# Editing a minibinder against a ChpT domain

A cysteine sits among leucines on a helical face of the target, a histidine phosphotransferase ChpT C-terminal domain-containing protein from Paracoccaceae. A 69-residue, three-helix minibinder lies across this face.

Target: MTLDTTRITQAELAHLLGSRLCHDLVSPLGAIGNGVELLEMSPEFPGIGASPELKLIAESVAAARARIQLFRVAFGQAQGEQRMSRAGLAQLLDGIANQGRLRIDLEAEGDFARVELRMIMLAIMCLESALPWGGAITVLHDGGRWRLVGQADRVKQDAALWAWLGGDAPRPPAPSEVHFALLAQALAAANRQPSWDLDDKGAEIAF

Starting binder: SLLEEFKNLMRKLPGYGNEKLINELFDLMFEMGDFFDEDELKELKKFRKEFIKEFQKKMKKKFQKILNR

Modelled complex:
Amino acid sequence: MTLDTTRITQAELAHLLGSRLCHDLVSPLGAIGNGVELLEMSPEFPGIGASPELKLIAESVAAARARIQLFRVAFGQAQGEQRMSRAGLAQLLDGIANQGRLRIDLEAEGDFARVELRMIMLAIMCLESALPWGGAITVLHDGGRWRLVGQADRVKQDAALWAWLGGDAPRPPAPSEVHFALLAQALAAANRQPSWDLDDKGAEIAF
Amino acid sequence: SLLEEFKNLMRKLPGYGNEKLINELFDLMFEMGDFFDEDELKELKKFRKEFIKEFQKKMKKKFQKILNR
Repeated sequence: MTLDTTRITQAELAHLLGSRLCHDLVSPLGAIGNGVELLEMSPEFPGIGASPELKLIAESVAAARARIQLFRVAFGQAQGEQRMSRAGLAQLLDGIANQGRLRIDLEAEGDFARVELRMIMLAIMCLESALPWGGAITVLHDGGRWRLVGQADRVKQDAALWAWLGGDAPRPPAPSEVHFALLAQALAAANRQPSWDLDDKGAEIAF
Repeated sequence: SLLEEFKNLMRKLPGYGNEKLINELFDLMFEMGDFFDEDELKELKKFRKEFIKEFQKKMKKKFQKILNR
């Protein structure tokens, strides 16, 4: 299912996604290169597991892989009968929390359909955009409806951007905001009606 | 284009890396296949084959140099 072409074309989405991927991956990939360069300049080979250069490389690879897994879930095709365990999702969310200033508490049980997982992950990315100064997100499944509740001391308000979720498109998204258009597309394809609310202390998405 | 941006990203990848990381980057692109036409998918497949071959060649050379230090 493609996004409504009167709001944004598939070609425009692909361009924004390319810019987003490059922007988000340059840092950890560059850090891998820095660690390798430092290791090659070492006058002696470091001991097993003790080298700061090897640690930098390992940490940077782990950071890049965590970001790639996030992108696979959020931007990849939601196909087939594939499901993810609660433990798998919790691990993915821990990777996001460790890359940023957010704590993410998963309070849903069971396993998760790939289609729902994409919507959940895109919603977390939308909340992350509203909480650039840190905070906490709680993910709940209650009464057949998902609720994602962000809490923070400071919230970034952007009513025009969030209007995408309701089927509006008052301005085009930046590459860093592409997940709003993608979430709107995913909700429409799943026939889910979103609700959201933002105030000084939090942001919430339900669907 | 997404394909050209991805190619540029891969060209910046350091010569010492994890082959698993490289494969995961390509897996991501194929999982985003809805954003590519048929010709772009064919080009992506060719790029993957050539890139992985070149990466493996470079890694062999780097390991040999480290062992000879």

All structures and binding effects here are computed, not measured. Each mutant is built on and compared with the reference, the best design so far. Edits always name binder residues, and they carry forward only when a mutant becomes the reference.

## D27E/E31Y/F35H

D27E/E31Y/F35H produces far weaker predicted binding. The mutant has no reliable pose, so only the old contacts offer clues. Binder Glu31 forms a salt bridge with target Arg72, which tyrosine cannot keep. Binder Phe35 rests on target Gln10, Leu13, Ala14 and Leu17, a mostly nonpolar patch that may suit histidine poorly.

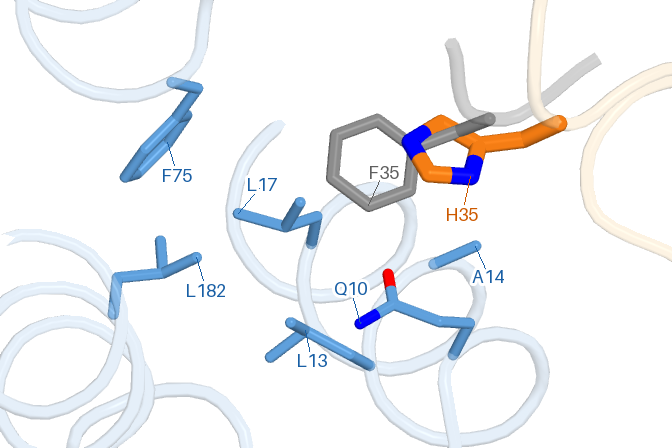
F35H near target Gln10, Leu13, Ala14 and Leu17, with the old side chain gray, the new one orange and target residues blue. Each close-up shows one of several predicted models, with close polar atoms joined by dashes; the description keeps to bonds found in a majority of the models.

## P14V/M32Y

Placed in the reference, P14V/M32Y shifts predicted binding sharply for the worse, and the pose becomes uncertain. Binder Pro14 ordinarily touches target Ile32 and Gly33, while binder Met32 nestles against target Leu17, Leu21 and Phe75. Valine may loosen the loop, or tyrosine may crowd a space that suits flexible methionine.

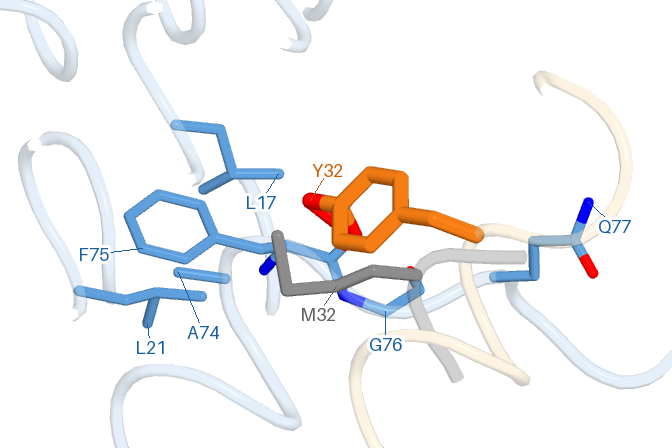
M32Y beside target Leu17, Leu21 and Phe75.

## Y16F/D27N/K62G

Y16F/D27N/K62G keeps predicted affinity near baseline, and the reference stands. Binder Phe16 meets target Val36 just as tyrosine does. The binder gives up Asp27's faint contact with target Arg72 and Lys62's salt bridge to target Glu40, suggesting neither is essential here.

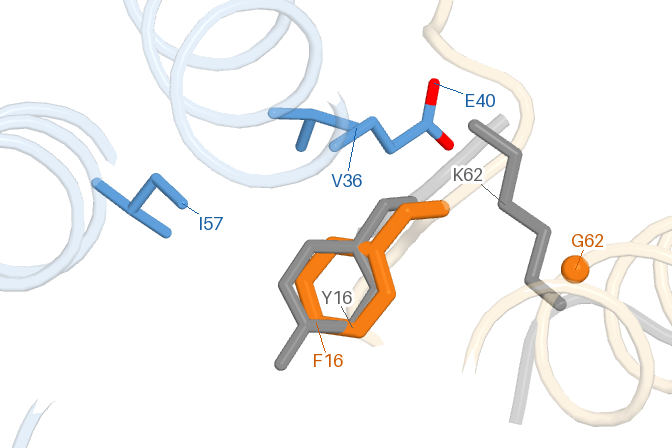
Y16F/K62G with target Val36, Glu40 and Ile57.

## L28R/E31A/R69K

With L28R/E31A/R69K, predicted binding goes down steeply, and no dependable pose emerges. In the reference, binder Leu28 lies against target Ile68, Phe71 and Arg72. Placing a positive charge there while removing Arg72's acidic partner plausibly creates repulsion. Binder Arg69's contact with target Phe45 may also suffer.

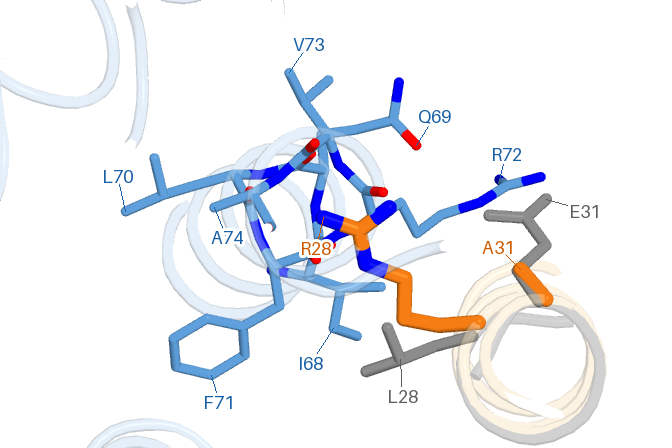
L28R/E31A laid onto the reference pose, near target Ile68, Phe71 and Arg72.

## K20E/E31D

K20E/E31D is predicted to enhance affinity, and becomes the reference. Binder Lys20 holds a like charge near target Arg65, whereas Glu20 forms a salt bridge with it. Binder Asp31 packs less than glutamate but retains the bridge to target Arg72 and the backbone hydrogen bond with target Gln77. The charge reversal is an appealing explanation, though neither edit is tested alone.

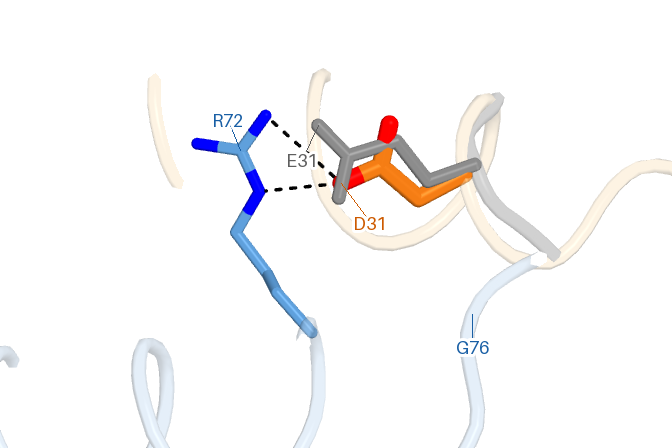
E31D beside target Arg72 and Gly76.

## L28F/M29W/K62M

With L28F/M29W/K62M in place, the binder is predicted to fall far short of the reference. Binder Phe28 trades target Ile68 for Leu21, and binder Trp29 reaches target Gly18, Leu21 and Cys22. Binder Leu2 and Glu5 lose contacts, suggesting that the added bulk displaces the first helix. Binder Met62 touches target Val36 and Glu40 without a salt bridge.

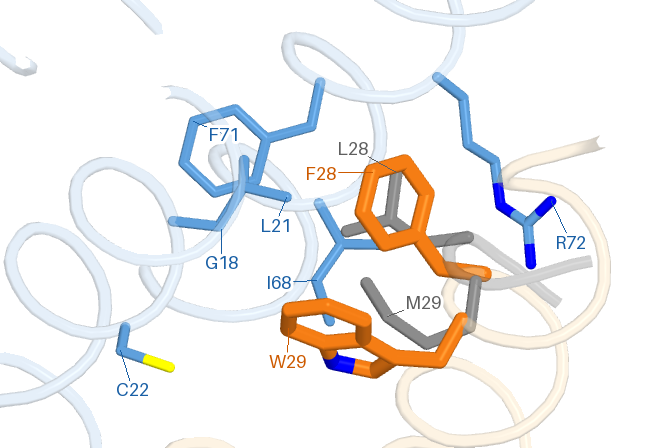
L28F/M29W among target Gly18, Leu21, Cys22 and Phe71.

## E20D/L21V/F35S

E20D/L21V/F35S yields much weaker modelled binding. Binder Asp20 still pairs with target Arg65, which binder Val21 also touches. Binder Ser35, however, only grazes target Gln10. Uncovering the nonpolar patch beneath the former ring may explain the drop, although the other edits could contribute.

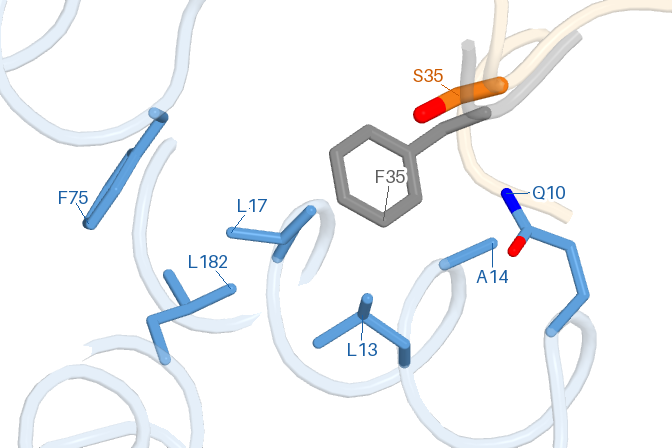
F35S facing target Gln10, Leu13, Ala14 and Leu17.

## L13P/L28G/F35Y

Introducing L13P/L28G/F35Y shifts predicted binding very unfavorably, leaving no trustworthy pose. Glycine strips away binder Leu28's packing and may destabilize the second helix. Proline may distort the loop where binder Leu13 meets target Leu29. The effect of binder Tyr35 cannot be separated here.

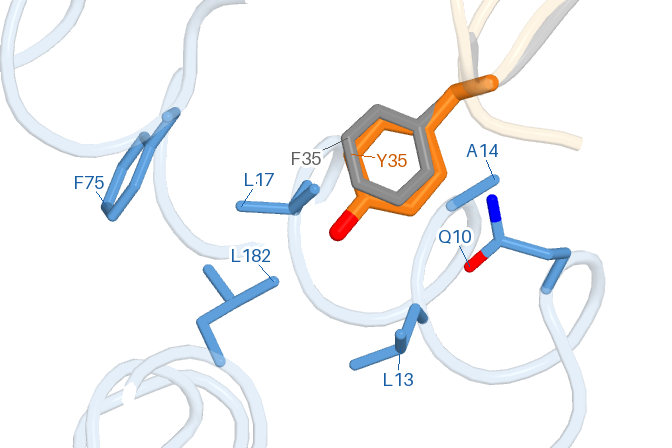
F35Y laid onto the reference pose, near target Leu13, Ala14 and Leu17.

## L28I/M32Q/K62N

Relative to the reference, L28I/M32Q/K62N greatly lowers computed affinity, and the binder's placement is unresolved. Isoleucine branches nearer the backbone than binder Leu28 and may fit poorly against target Phe71. Binder Gln32 would bring an amide into methionine's oily surroundings, and binder Asn62 lacks the charge to pair with target Glu40.

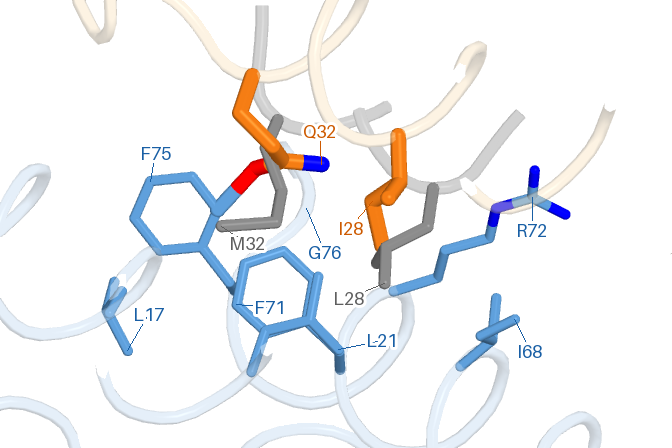
L28I/M32Q with target Leu17, Leu21, Phe71 and Phe75.

## E5Q/L21I/D34Q

For E5Q/L21I/D34Q, predicted binding goes up, making this the reference. Binder Gln5 adds a hydrogen bond to target Ser19. Binder Ile21 settles against target Val61 and Arg65, where leucine makes only glancing contacts. Binder Gln34 still touches target Gln77 but loses aspartate's hydrogen bond. Elsewhere, binder Asp27 gains a salt bridge to target Arg72, while binder Leu9 sheds some packing. The gains seem to outweigh the losses, with no single edit isolated.

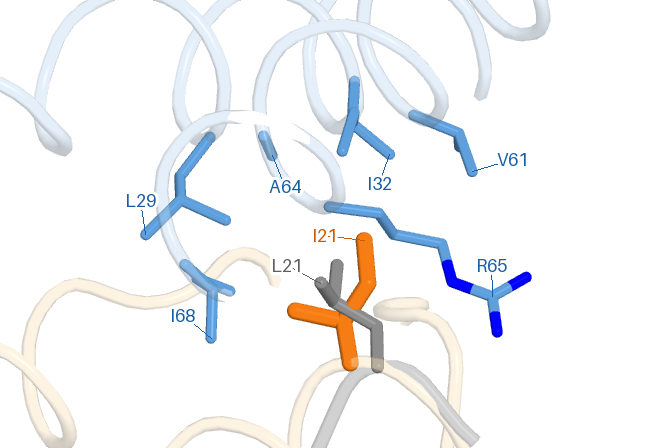
L21I near target Val61, Ala64 and Arg65.

## Q5K/I21M/E24K

Q5K/I21M/E24K is a strongly affinity-reducing change in the predictions, with no convincing pose. Binder Glu24 normally pairs with target Arg65, so lysine probably turns attraction into repulsion. The other edits put binder Gln5's hydrogen bond and Ile21's packing at risk.

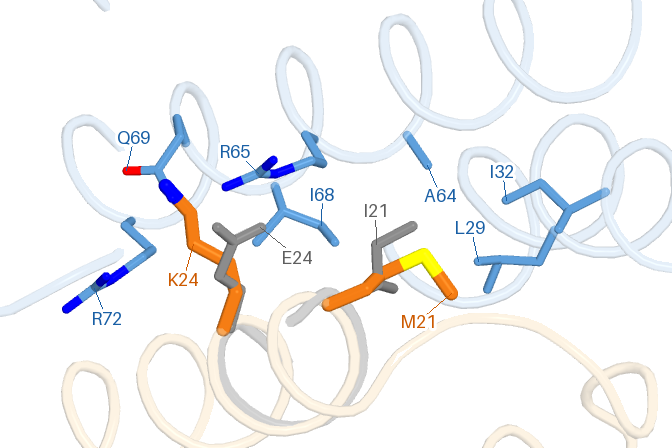
I21M/E24K laid onto the reference pose, near target Ala64, Arg65 and Ile68.

## F35Y/K62R

Carrying F35Y/K62R, the binder is expected to roughly match the reference, which stays. Binder Tyr35 covers the same patch as phenylalanine, and binder Arg62 preserves the salt bridge to target Glu40. This tolerance suggests that L13P or L28G accounts for the earlier drop involving F35Y.

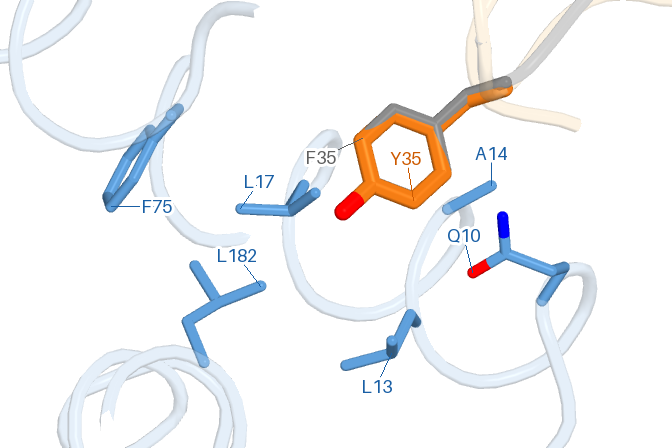
F35Y against target Gln10, Leu13, Ala14 and Leu17.

## L13K/I21M/E24S

L13K/I21M/E24S gives weaker predicted binding. Binder Lys13 lets go of target Leu29, and binder Ser24 loses the salt bridge to target Arg65. Binder Met21 spreads across target Leu29, Val61, Ala64 and Arg65, but this broader packing apparently does not compensate.

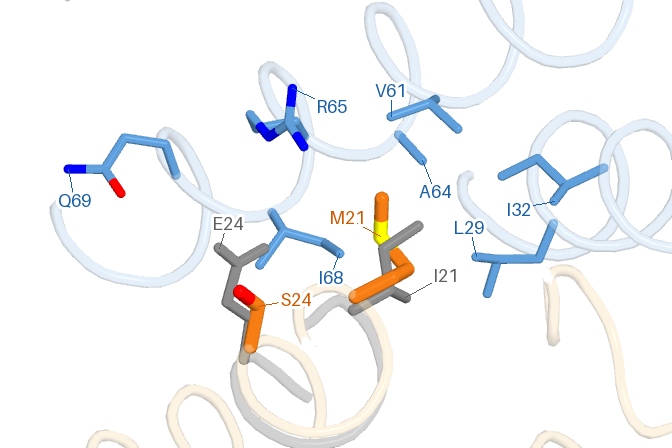
I21M/E24S with target Leu29, Val61, Ala64 and Arg65.

## L9F/F35Y

Added to the reference, L9F/F35Y leaves predicted binding about where it is, and is not kept. Binder Phe9 extends beyond target Cys22 to Leu25 and Leu29, while binder Tyr35 again preserves the ring's contacts. The contacts do not explain why the extra packing brings no gain.

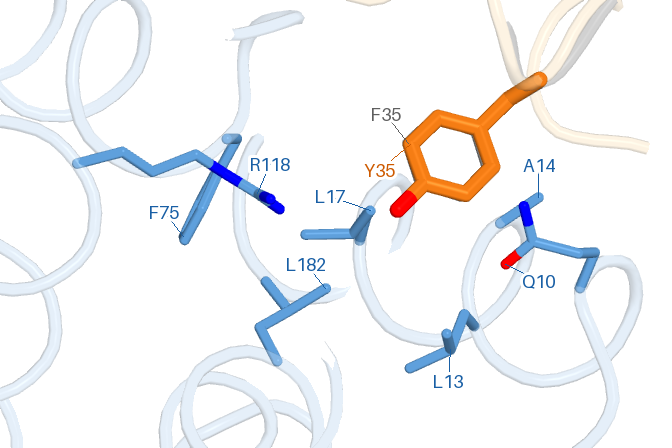
F35Y beside target Gln10, Leu13, Ala14 and Leu17.

## Y16G/Q56R/K62R

Y16G/Q56R/K62R holds computed affinity near baseline, so the reference is unchanged. Binder Gly16 loses tyrosine's contact with target Val36, but binder Arg62 now touches that valine while pairing with target Glu40. Binder position 56 makes no lasting target contact either way. The loop's aromatic ring seems dispensable in this setting.

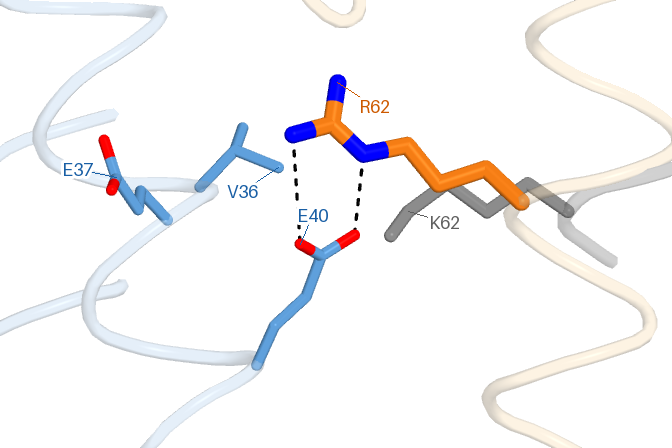
K62R near target Val36, Glu37 and Glu40.

## F35I/R69I

With F35I/R69I, modelled binding goes down sharply. Binder Ile35 makes a backbone hydrogen bond to target Gln10 but keeps packing only against target Ala14. Binder position 69 has no stable target contact before or after, so lost ring coverage is the likelier cause, though it is not isolated.

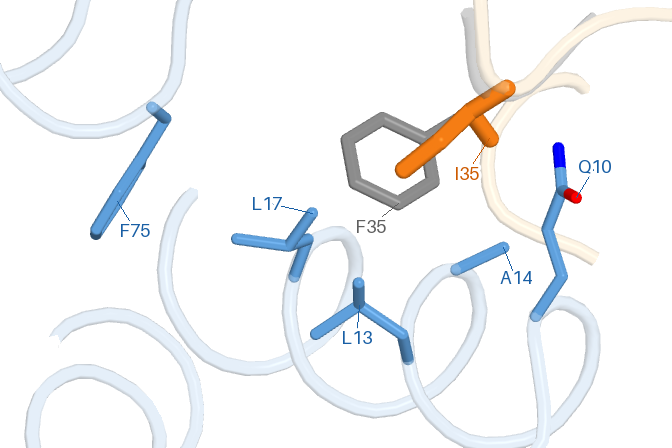
F35I facing target Gln10, Leu13, Ala14 and Leu17.

## L28S/K62E/R69A

L28S/K62E/R69A is predicted to reduce affinity greatly. Binder Ser28 retains target Arg72 but loses target Leu21 and Phe71. Nearby, binder Asp27 loses its salt bridge and binder Met32 much of its packing, hinting that leucine supports its neighbors. Binder Glu62 also faces a like charge in target Glu40, while binder position 69 remains disengaged.

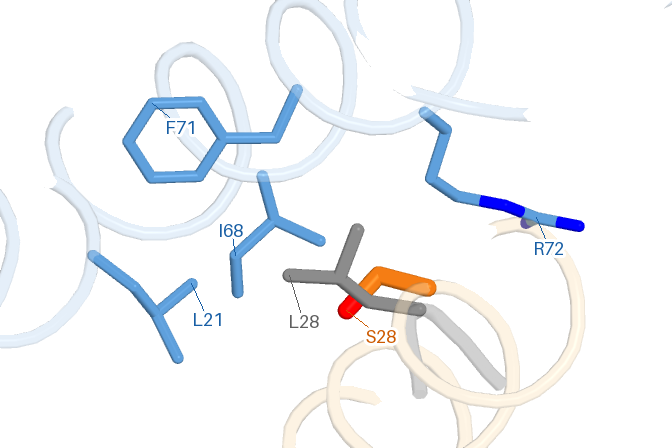
L28S among target Leu21, Ile68, Phe71 and Arg72.

## Y16G/G17I

With Y16G/G17I in place, the binder is predicted to outbind the reference, and replaces it. Binder Gly16 only brushes target Ile32 and Val36, but binder Ile17 lies against target Leu29 and Ile32, where glycine has no lasting contact. Binder Leu9 and Leu13 lose their contacts with target Cys22 and Leu29, respectively. Since Y16G also appears in a neutral mutant, the new nonpolar packing plausibly helps, perhaps accommodated by the neighboring glycine.

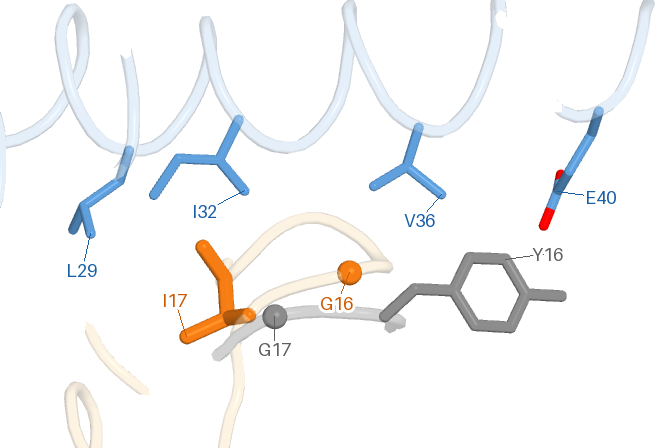
Y16G/G17I beside target Leu29, Ile32 and Val36.

## The resulting design

The best design carries E5Q/Y16G/G17I/K20E/L21I/E31D/D34Q. Its interface is confidently modelled, and its predicted binding is far better than the starting binder's.

Final binder: SLLEQFKNLMRKLPGGINEEIINELFDLMFDMGQFFDEDELKELKKFRKEFIKEFQKKMKKKFQKILNR

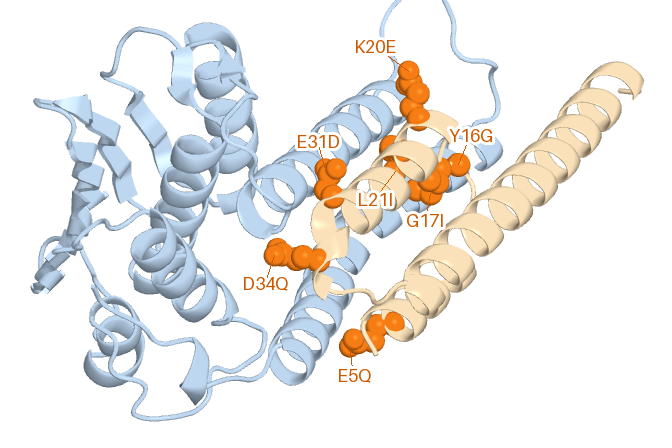
The whole final complex, with the target pale blue, the binder pale orange and side chains that differ from the start as orange spheres.

## What this target wants

The predictions favor a nonpolar stripe along the binder's second helix. Binder Leu28 covers target Leu21 and Phe71, and flexible binder Met32 fits against target Leu17, Leu21 and Phe75. Binder position 35 needs a broad aromatic ring, phenylalanine or tyrosine, over target Leu13, Ala14 and Leu17.

Acidic residues are favored beside this stripe, with binder positions 20 and 24 facing target Arg65, and 27 and 31 facing target Arg72. The improved designs also pack binder Ile17 against target Leu29 and Ile32, seat binder Ile21 on target Val61, and hydrogen-bond binder Gln5 to target Ser19. The binder's ring at 16 and salt bridge at 62 appear optional.

Because the edits come in groups, individual preferences remain inferences. Taken together, the predictions argue against positive charges facing the target's arginines, replacing binder Leu28 or Met32, adding bulk at binder position 29, and putting histidine or a nonaromatic residue at binder position 35.